The starting design is a nanobody that sits against the UPF0235 protein CKO25_01045 from Chromatiaceae, mainly along a proline-rich loop. All structures and changes in binding described here are predictions, not measurements.

Target sequence: MTWSRWRGDALELALHLTARATKDAFIGPAGDAYRVAIKAPPREGQANLSLRRFIAKAFGVPPSRVSLIAGARSRHKRVRIDAPRQFPIPIEPPPRGGSSGDFADTRSH

Starting nanobody: EVQVVESGGGLVQPGGSLRLSCAASGFGFIFSGAAVGWYRQAPGNQHERVAIISTVGITEYPDSVKGRFTISRDNAKNTGYLQMNSLKSEDTAVYYCATWWDDRSDRLYGYWGQGTQVTVSS

Folding the sequences together gives this model.
Amino acid sequence: MTWSRWRGDALELALHLTARATKDAFIGPAGDAYRVAIKAPPREGQANLSLRRFIAKAFGVPPSRVSLIAGARSRHKRVRIDAPRQFPIPIEPPPRGGSSGDFADTRSH
Amino acid sequence: EVQVVESGGGLVQPGGSLRLSCAASGFGFIFSGAAVGWYRQAPGNQHERVAIISTVGITEYPDSVKGRFTISRDNAKNTGYLQMNSLKSEDTAVYYCATWWDDRSDRLYGYWGQGTQVTVSS
């Protein structure tokens, strides 16, 4: 997937933000980003705070584990989520790292 | 420990259908909190994602199977499914179910089954 990748135990997402929505919601992929609607007032900075809280709740982590790593003044955001505990959108598994029950060892080392 | 078991593979003619099942169980495992994915691997190839379903039912498919395959889940039965329609010879592979969630640590664990063979041959 072009809009998500793992960096160790951190998940990075490329998001396309739509503010002033009636509800916070994941909308769907669009190219190299995932579209997100945020119920936020039009005040500067409020959309970023609302996005951070929405992402934290959706991925089951406290807001301190969600960082806005790019796009503070853009609709194109990049966020990092440290050790997410829920997967509200289709996120691939992290790269192998000693988990039990790995399927048969295959060619992708 | 979590156990993942696939079933429903077999031999089918081109154009046919199969439904794969993915039963997951284990002490402390909460299936409704886990993502479910189906992957496949043909001899000599790397594994390929064929479907993922999120904890809230949002799905994703690669173009190679989109419109032909449908992933679903039944949280009451701790089971994921892959409905495969309009099967082609190119779909011949071992199909693996994967589920992943955070245990009580800050590390994510992926659990994979042993695989079920799907063979599409005239």

Residues are numbered sequentially along each chain, not by an antibody scheme. The nanobody's CDR2 follows the target loop from Phe87 to Glu92, with its Thr55 hydrogen-bonded backbone to backbone with target Phe87. In CDR3, Trp100 lies against the same loop, while Asp102 and Asp106 form salt bridges with target arginines. The framework also takes part, pairing its Arg49 with target Glu92 and gathering aromatic side chains around target Phe103. Each new design is made from, and compared with, the best so far, called the incumbent.

The first design has tyrosine in place of Arg107 in CDR3, and computed binding goes down. The arginine only grazes target Asp9, and the tyrosine design cannot be placed on the target with confidence. Losing a positive charge near that aspartate may matter, but this is an inference. The starting design remains the incumbent.

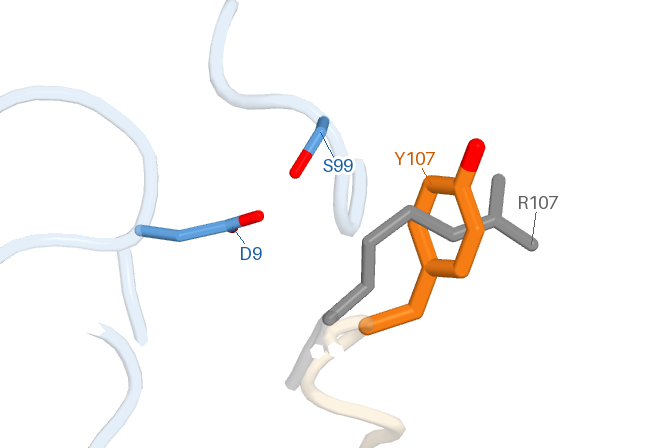
Tyrosine (orange, new) in place of Arg107 (gray, old), with target Asp9 and Ser99 in blue. In every panel, a dashed line is a polar contact in that particular model; some don't hold up in repeat predictions, and the text doesn't count them.

Phenylalanine in place of Ile52 in CDR2 is expected to hurt. Isoleucine rests against target Pro90 and Glu92, whereas no reliable arrangement emerges with phenylalanine. The rigid ring may be too large for this spot, and isoleucine stays.

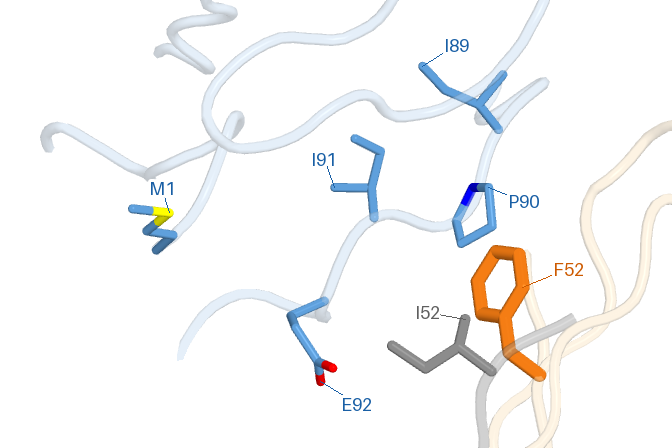
Phenylalanine in place of Ile52, with target Pro90, Ile91 and Glu92.

With leucine in place of Glu60 in CDR2, the modelled interaction gets stronger. Both side chains lie against target Met1 and Pro90, and the binder's Trp112 loses its contact with target Pro93, so the contacts offer no clear reason for the gain. This design becomes the incumbent.

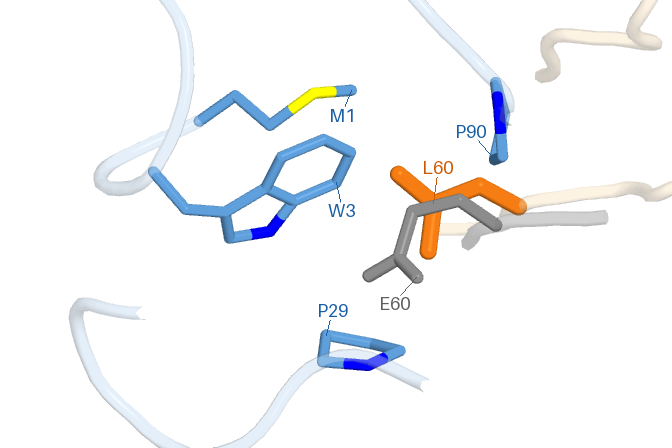
Leucine in place of Glu60, with target Met1, Trp3 and Pro90.

Phenylalanine in place of the new Leu60 lowers computed binding. Leucine fits against target Met1 and Pro90, but with phenylalanine the placement of the nanobody is uncertain. Nonpolar neighbors do not necessarily leave room for an aromatic ring. Leucine is retained.

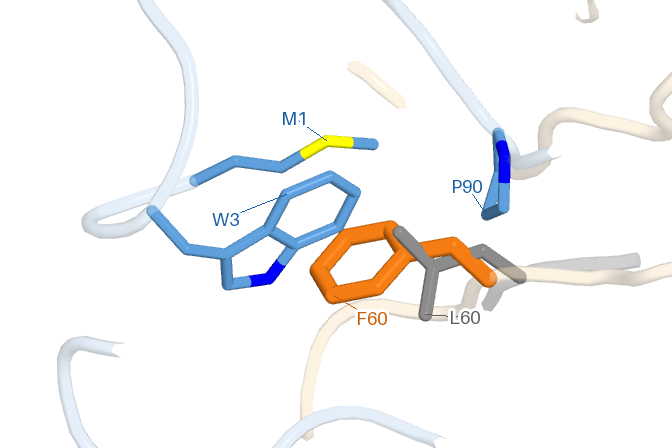
Phenylalanine in place of Leu60, with target Met1, Trp3 and Pro90.

The next design puts threonine in place of Asp102 in CDR3, and computed binding goes up sharply. Like the incumbent's aspartate, threonine leans on target Arg85, but it adds a hydrogen bond to the backbone of target Pro84. A hydroxyl can donate a hydrogen bond where a charged carboxylate cannot, which plausibly explains the gain. Thr102 is carried forward with Leu60.

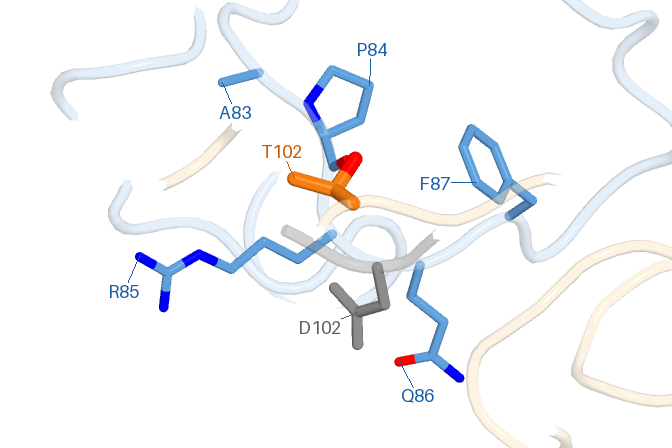
Threonine in place of Asp102, with target Ala83, Pro84 and Arg85.

Tyrosine in place of Thr102 leaves the modelled interaction about as strong as before. It trades threonine's contacts for a hydrogen bond to the backbone of target Asp9 and broad packing on target Trp6, Asp9, Ala83, Pro84 and Phe87. However, the binder's Ser54 and Trp100 lose their hydrogen bonds to the target backbone. Gains and losses seem to cancel, and threonine stays.

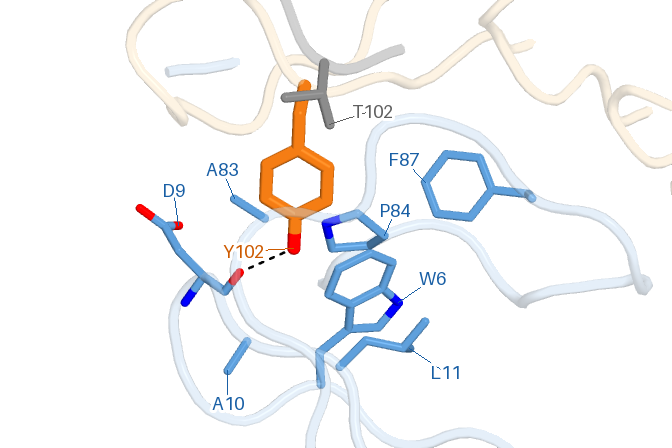
Tyrosine in place of Thr102, with target Trp6, Asp9, Pro84 and Phe87.

With arginine in place of Ser54 in CDR2, computed binding falls steeply. Serine tucks against target Pro88 and Ile89 and hydrogen-bonds to the backbone of that proline. The arginine design yields no dependable structure of the complex, perhaps because a long, charged side chain cannot fit so near the loop. The incumbent stands.

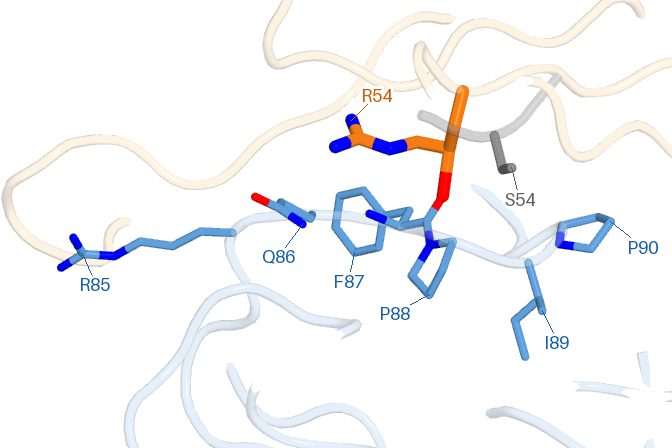
Arginine in place of Ser54, with target Phe87, Pro88 and Ile89.

Leucine in place of Ala35 in CDR1, together with tyrosine in place of Leu108 in CDR3, weakens the modelled interaction. Position 35 still touches target Phe87. Tyr108 keeps target Trp6, exchanges target Pro94 for Phe87, and bonds to the backbone of target Pro84. Meanwhile the binder's Trp100 loses Phe87 and its Thr102 loses the Pro84 bond. The larger residues may be displacing useful neighbors, though neither can be blamed alone. Both are dropped.

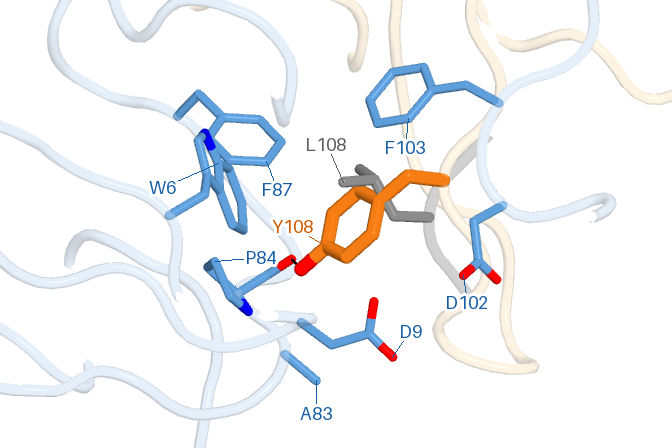
Tyrosine in place of Leu108, with target Trp6, Pro84 and Phe87.

Glutamate in place of Leu60 restores the original residue, and computed binding hardly moves. Either side chain contacts target Met1 and Pro90. Leucine's earlier advantage does not reappear with Thr102 present, which suggests that this position need not be hydrophobic. The incumbent keeps leucine.

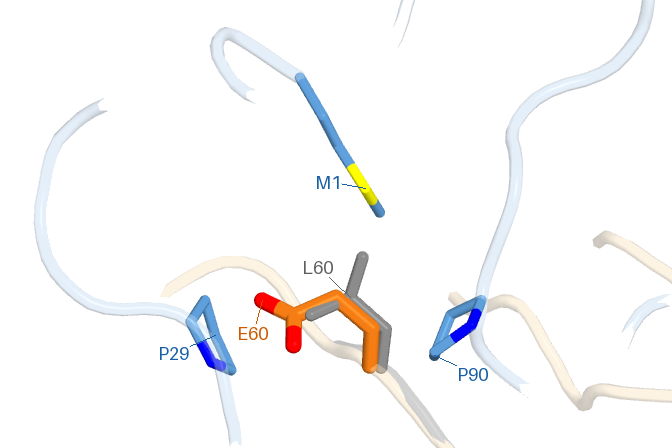
Glutamate in place of Leu60, with target Met1, Pro29 and Pro90.

Phenylalanine in place of Leu108 and arginine in place of Tyr109, both in CDR3, are together expected to make little difference. Phe108 keeps target Pro94 and leaves target Trp6 for Pro93 and Phe103. Arg109 finds no lasting partner where tyrosine touched target His109, and the binder's Ala35 loses target Phe87. The separate effects cannot be told apart, and neither substitution is kept.

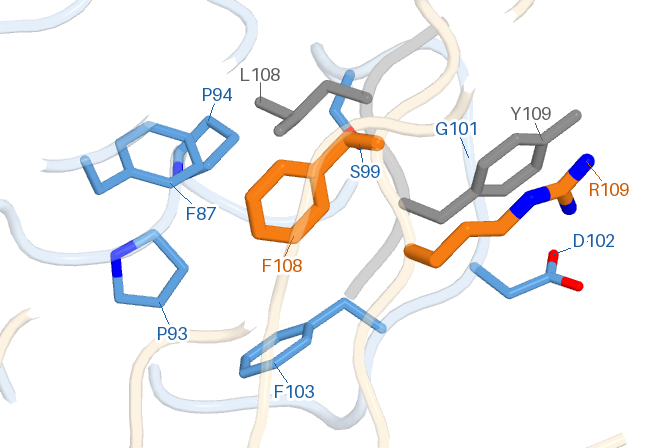
Phenylalanine in place of Leu108 and arginine in place of Tyr109, with target Pro93, Pro94 and Phe103.

With glutamine in place of Thr55 in CDR2, the modelled interaction gets much weaker. Glutamine still touches target Gln86 and Phe87 and bonds to the latter's backbone, but the backbone-to-backbone hydrogen bond disappears. The binder's Ser54 also shifts from target Pro88 and Ile89 to Phe87. The short, branched threonine probably helps keep the two backbones aligned, and it is retained.

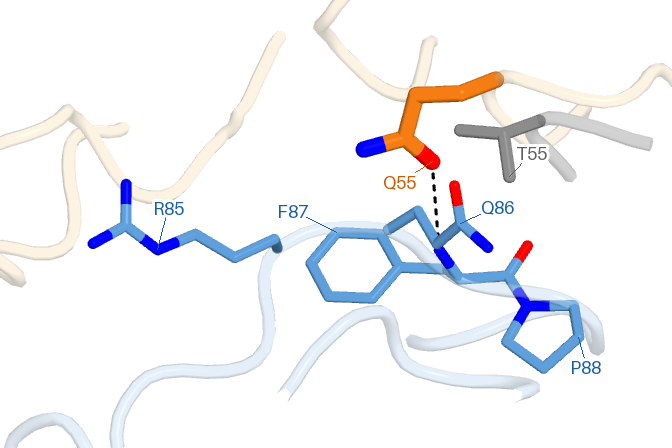
Glutamine in place of Thr55, with target Gln86, Phe87 and Pro88.

Aspartate in place of Leu60 in CDR2, combined with valine in place of Gly110 in CDR3, raises computed binding. Aspartate holds on to target Pro90 but not Met1. Glycine had no consistent contact, whereas valine reaches target Pro93, Pro94 and Ser108. Nonpolar packing on proline rings is an attractive explanation, but the gain belongs to the pair. Both join Thr102 in the incumbent.

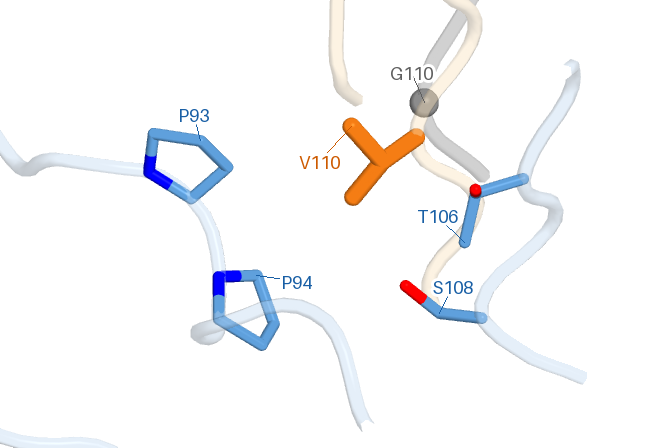
Valine in place of Gly110, with target Pro93, Pro94 and Ser108.

Tyrosine in place of Ser54 is expected to hurt badly. Serine sits against target Pro88 and Ile89, while the tyrosine design settles into no convincing position. As with arginine, bulk is the likely problem, and serine stays.

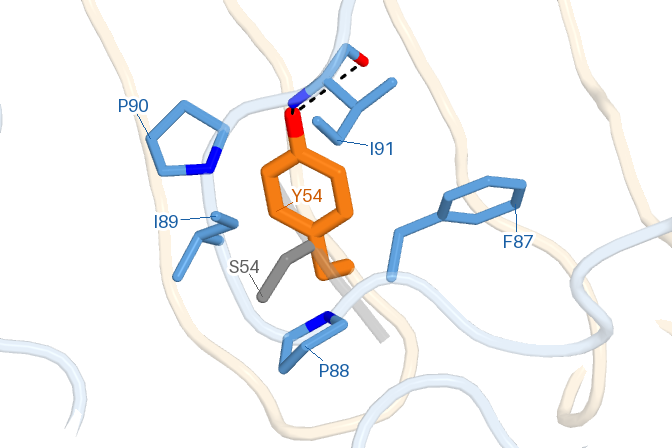
Tyrosine in place of Ser54, with target Phe87, Pro88 and Ile89.

Leucine in place of Ile52 leaves computed binding essentially level. Both isomers lie against target Pro90 and Glu92. Given the phenylalanine result, size seems to matter more here than branching. The incumbent is unchanged.

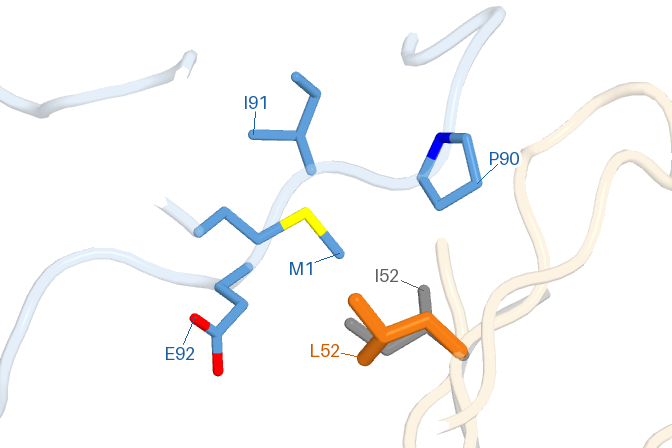
Leucine in place of Ile52, with target Pro90 and Glu92.

With phenylalanine in place of Thr102, computed binding goes down. The ring covers the same target residues as tyrosine did, but it gives up threonine's bond to target Pro84 and forms no substitute. The binder's Val110 also loses target Pro94. Threonine and tyrosine both offer a hydroxyl to the target backbone, which may count for more than broad packing. Threonine remains.

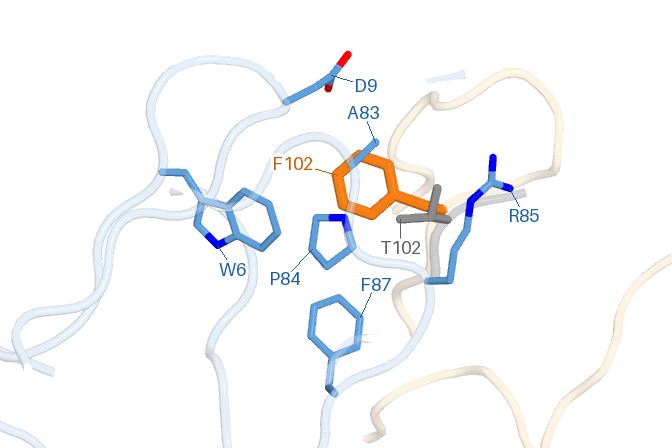
Phenylalanine in place of Thr102, with target Trp6, Asp9, Pro84 and Phe87.

Tyrosine in place of Leu108, this time alone, is expected neither to help nor to hurt. It keeps target Trp6 and Pro94, adds Phe87, and bonds to the backbone of target Pro84. In exchange, the binder's Thr102 loses that bond and its Val110 loses Pro94. This casts suspicion on Leu35 in the earlier pair, although the incumbent has since changed. Leu108 stays.

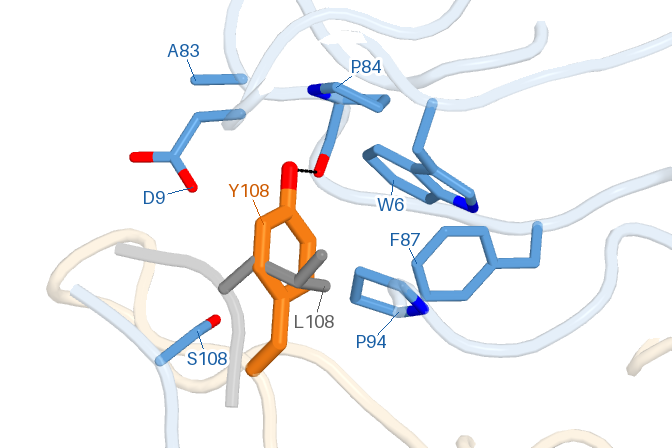
Tyrosine in place of Leu108, with target Trp6, Pro84, Phe87 and Pro94.

Phenylalanine in place of Leu108, also alone, makes the modelled interaction weaker. The ring lies on target Phe87, Pro93 and Pro94 but leaves Trp6, and the binder's Val110 again loses Pro94. Unlike tyrosine, it has no hydrogen bond to offer in return. Its earlier pairing with Arg109 was neutral, so the cost may depend on its neighbors. Leucine is kept.

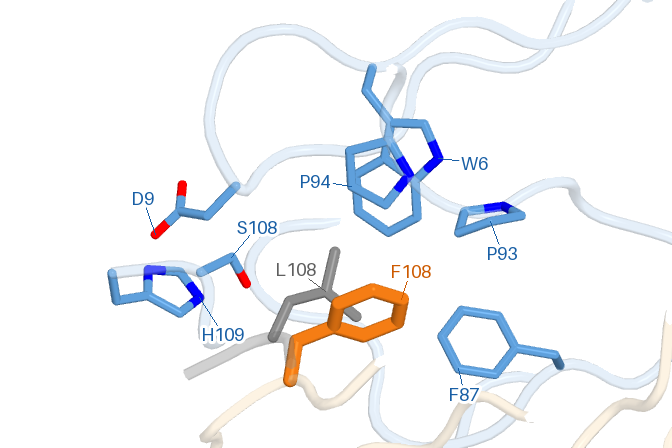
Phenylalanine in place of Leu108, with target Trp6, Phe87, Pro93 and Pro94.

Leucine in place of Ser54 sends computed binding far down. It keeps target Ile89 but moves from Pro88 to Phe87. The binder's Thr55 loses its backbone pairing, and framework Tyr39 and His47 slip off target Phe103. Extra bulk here appears to disturb even distant parts of the interface, and serine remains.

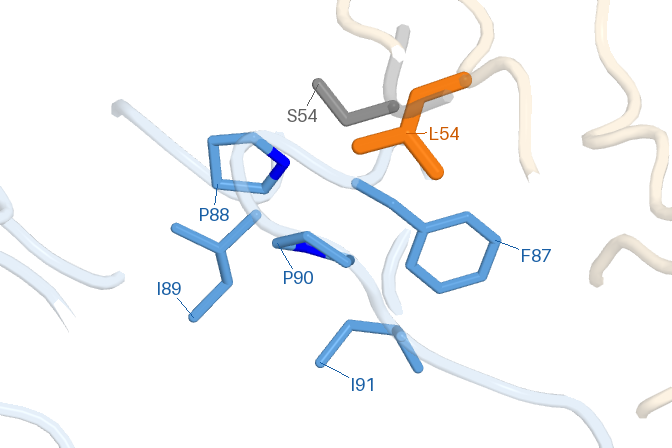
Leucine in place of Ser54, with target Phe87, Pro88 and Ile89.

Threonine in place of Asp103 in CDR3 is expected to help. Neither residue makes a persistent contact with the target, so the effect is presumably indirect. The binder's Arg107 gains a salt bridge with target Asp9, its Ser54 bonds to the backbone of target Phe87, and its Thr102 moves from target Arg85 to Ala83, while its Val110 loses target Pro94. Removing a negative charge may let CDR3 settle differently. This design becomes the incumbent.

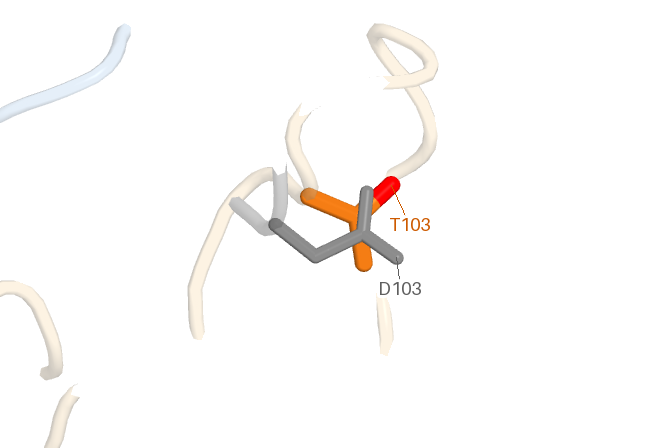
Threonine in place of Asp103, with no target residue near enough to be drawn.

The best design overall therefore carries Asp60, Thr102, Thr103 and Val110. Its predicted binding is far stronger than that of the starting design, and its interface is modelled with confidence.

Final nanobody: EVQVVESGGGLVQPGGSLRLSCAASGFGFIFSGAAVGWYRQAPGNQHERVAIISTVGITDYPDSVKGRFTISRDNAKNTGYLQMNSLKSEDTAVYYCATWWTTRSDRLYVYWGQGTQVTVSS

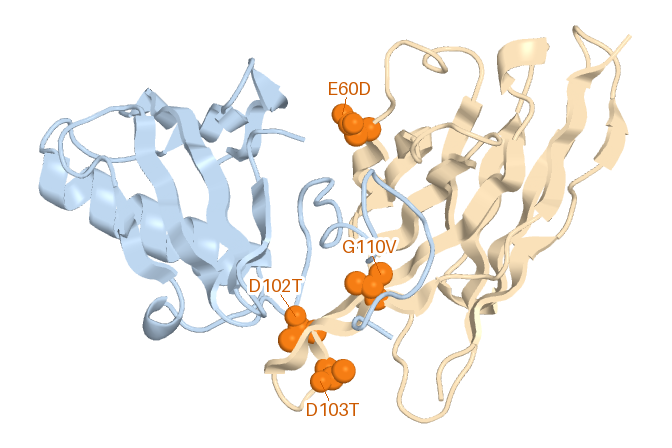
The whole final complex, with the target pale blue, the binder pale orange and the side chains that differ from the start as orange spheres.

The predictions favor a binder that follows the target's Phe87 to Pro94 loop closely. In CDR2 this means a small serine at 54, threonine at 55 with its backbone pairing intact, and isoleucine or leucine at 52, while 60 accepts leucine or an acidic residue. In CDR3 they favor a hydroxyl at 102 that reaches the target backbone, threonine over aspartate at 103, arginine at 107 opposite target Asp9, and leucine or tyrosine at 108 against target Trp6. Valine at 110 supplies packing on target Pro93, though it was introduced only alongside Asp60. The binder's Trp100, its Arg49 and Asp106 salt bridges, and its framework aromatics around target Phe103 also carry the modelled interface, but were never varied. The predictions argue most strongly against bulky residues at 54 and glutamine at 55, and also against tyrosine at 107 and phenylalanine at 52, 60, 102 or, on its own, 108.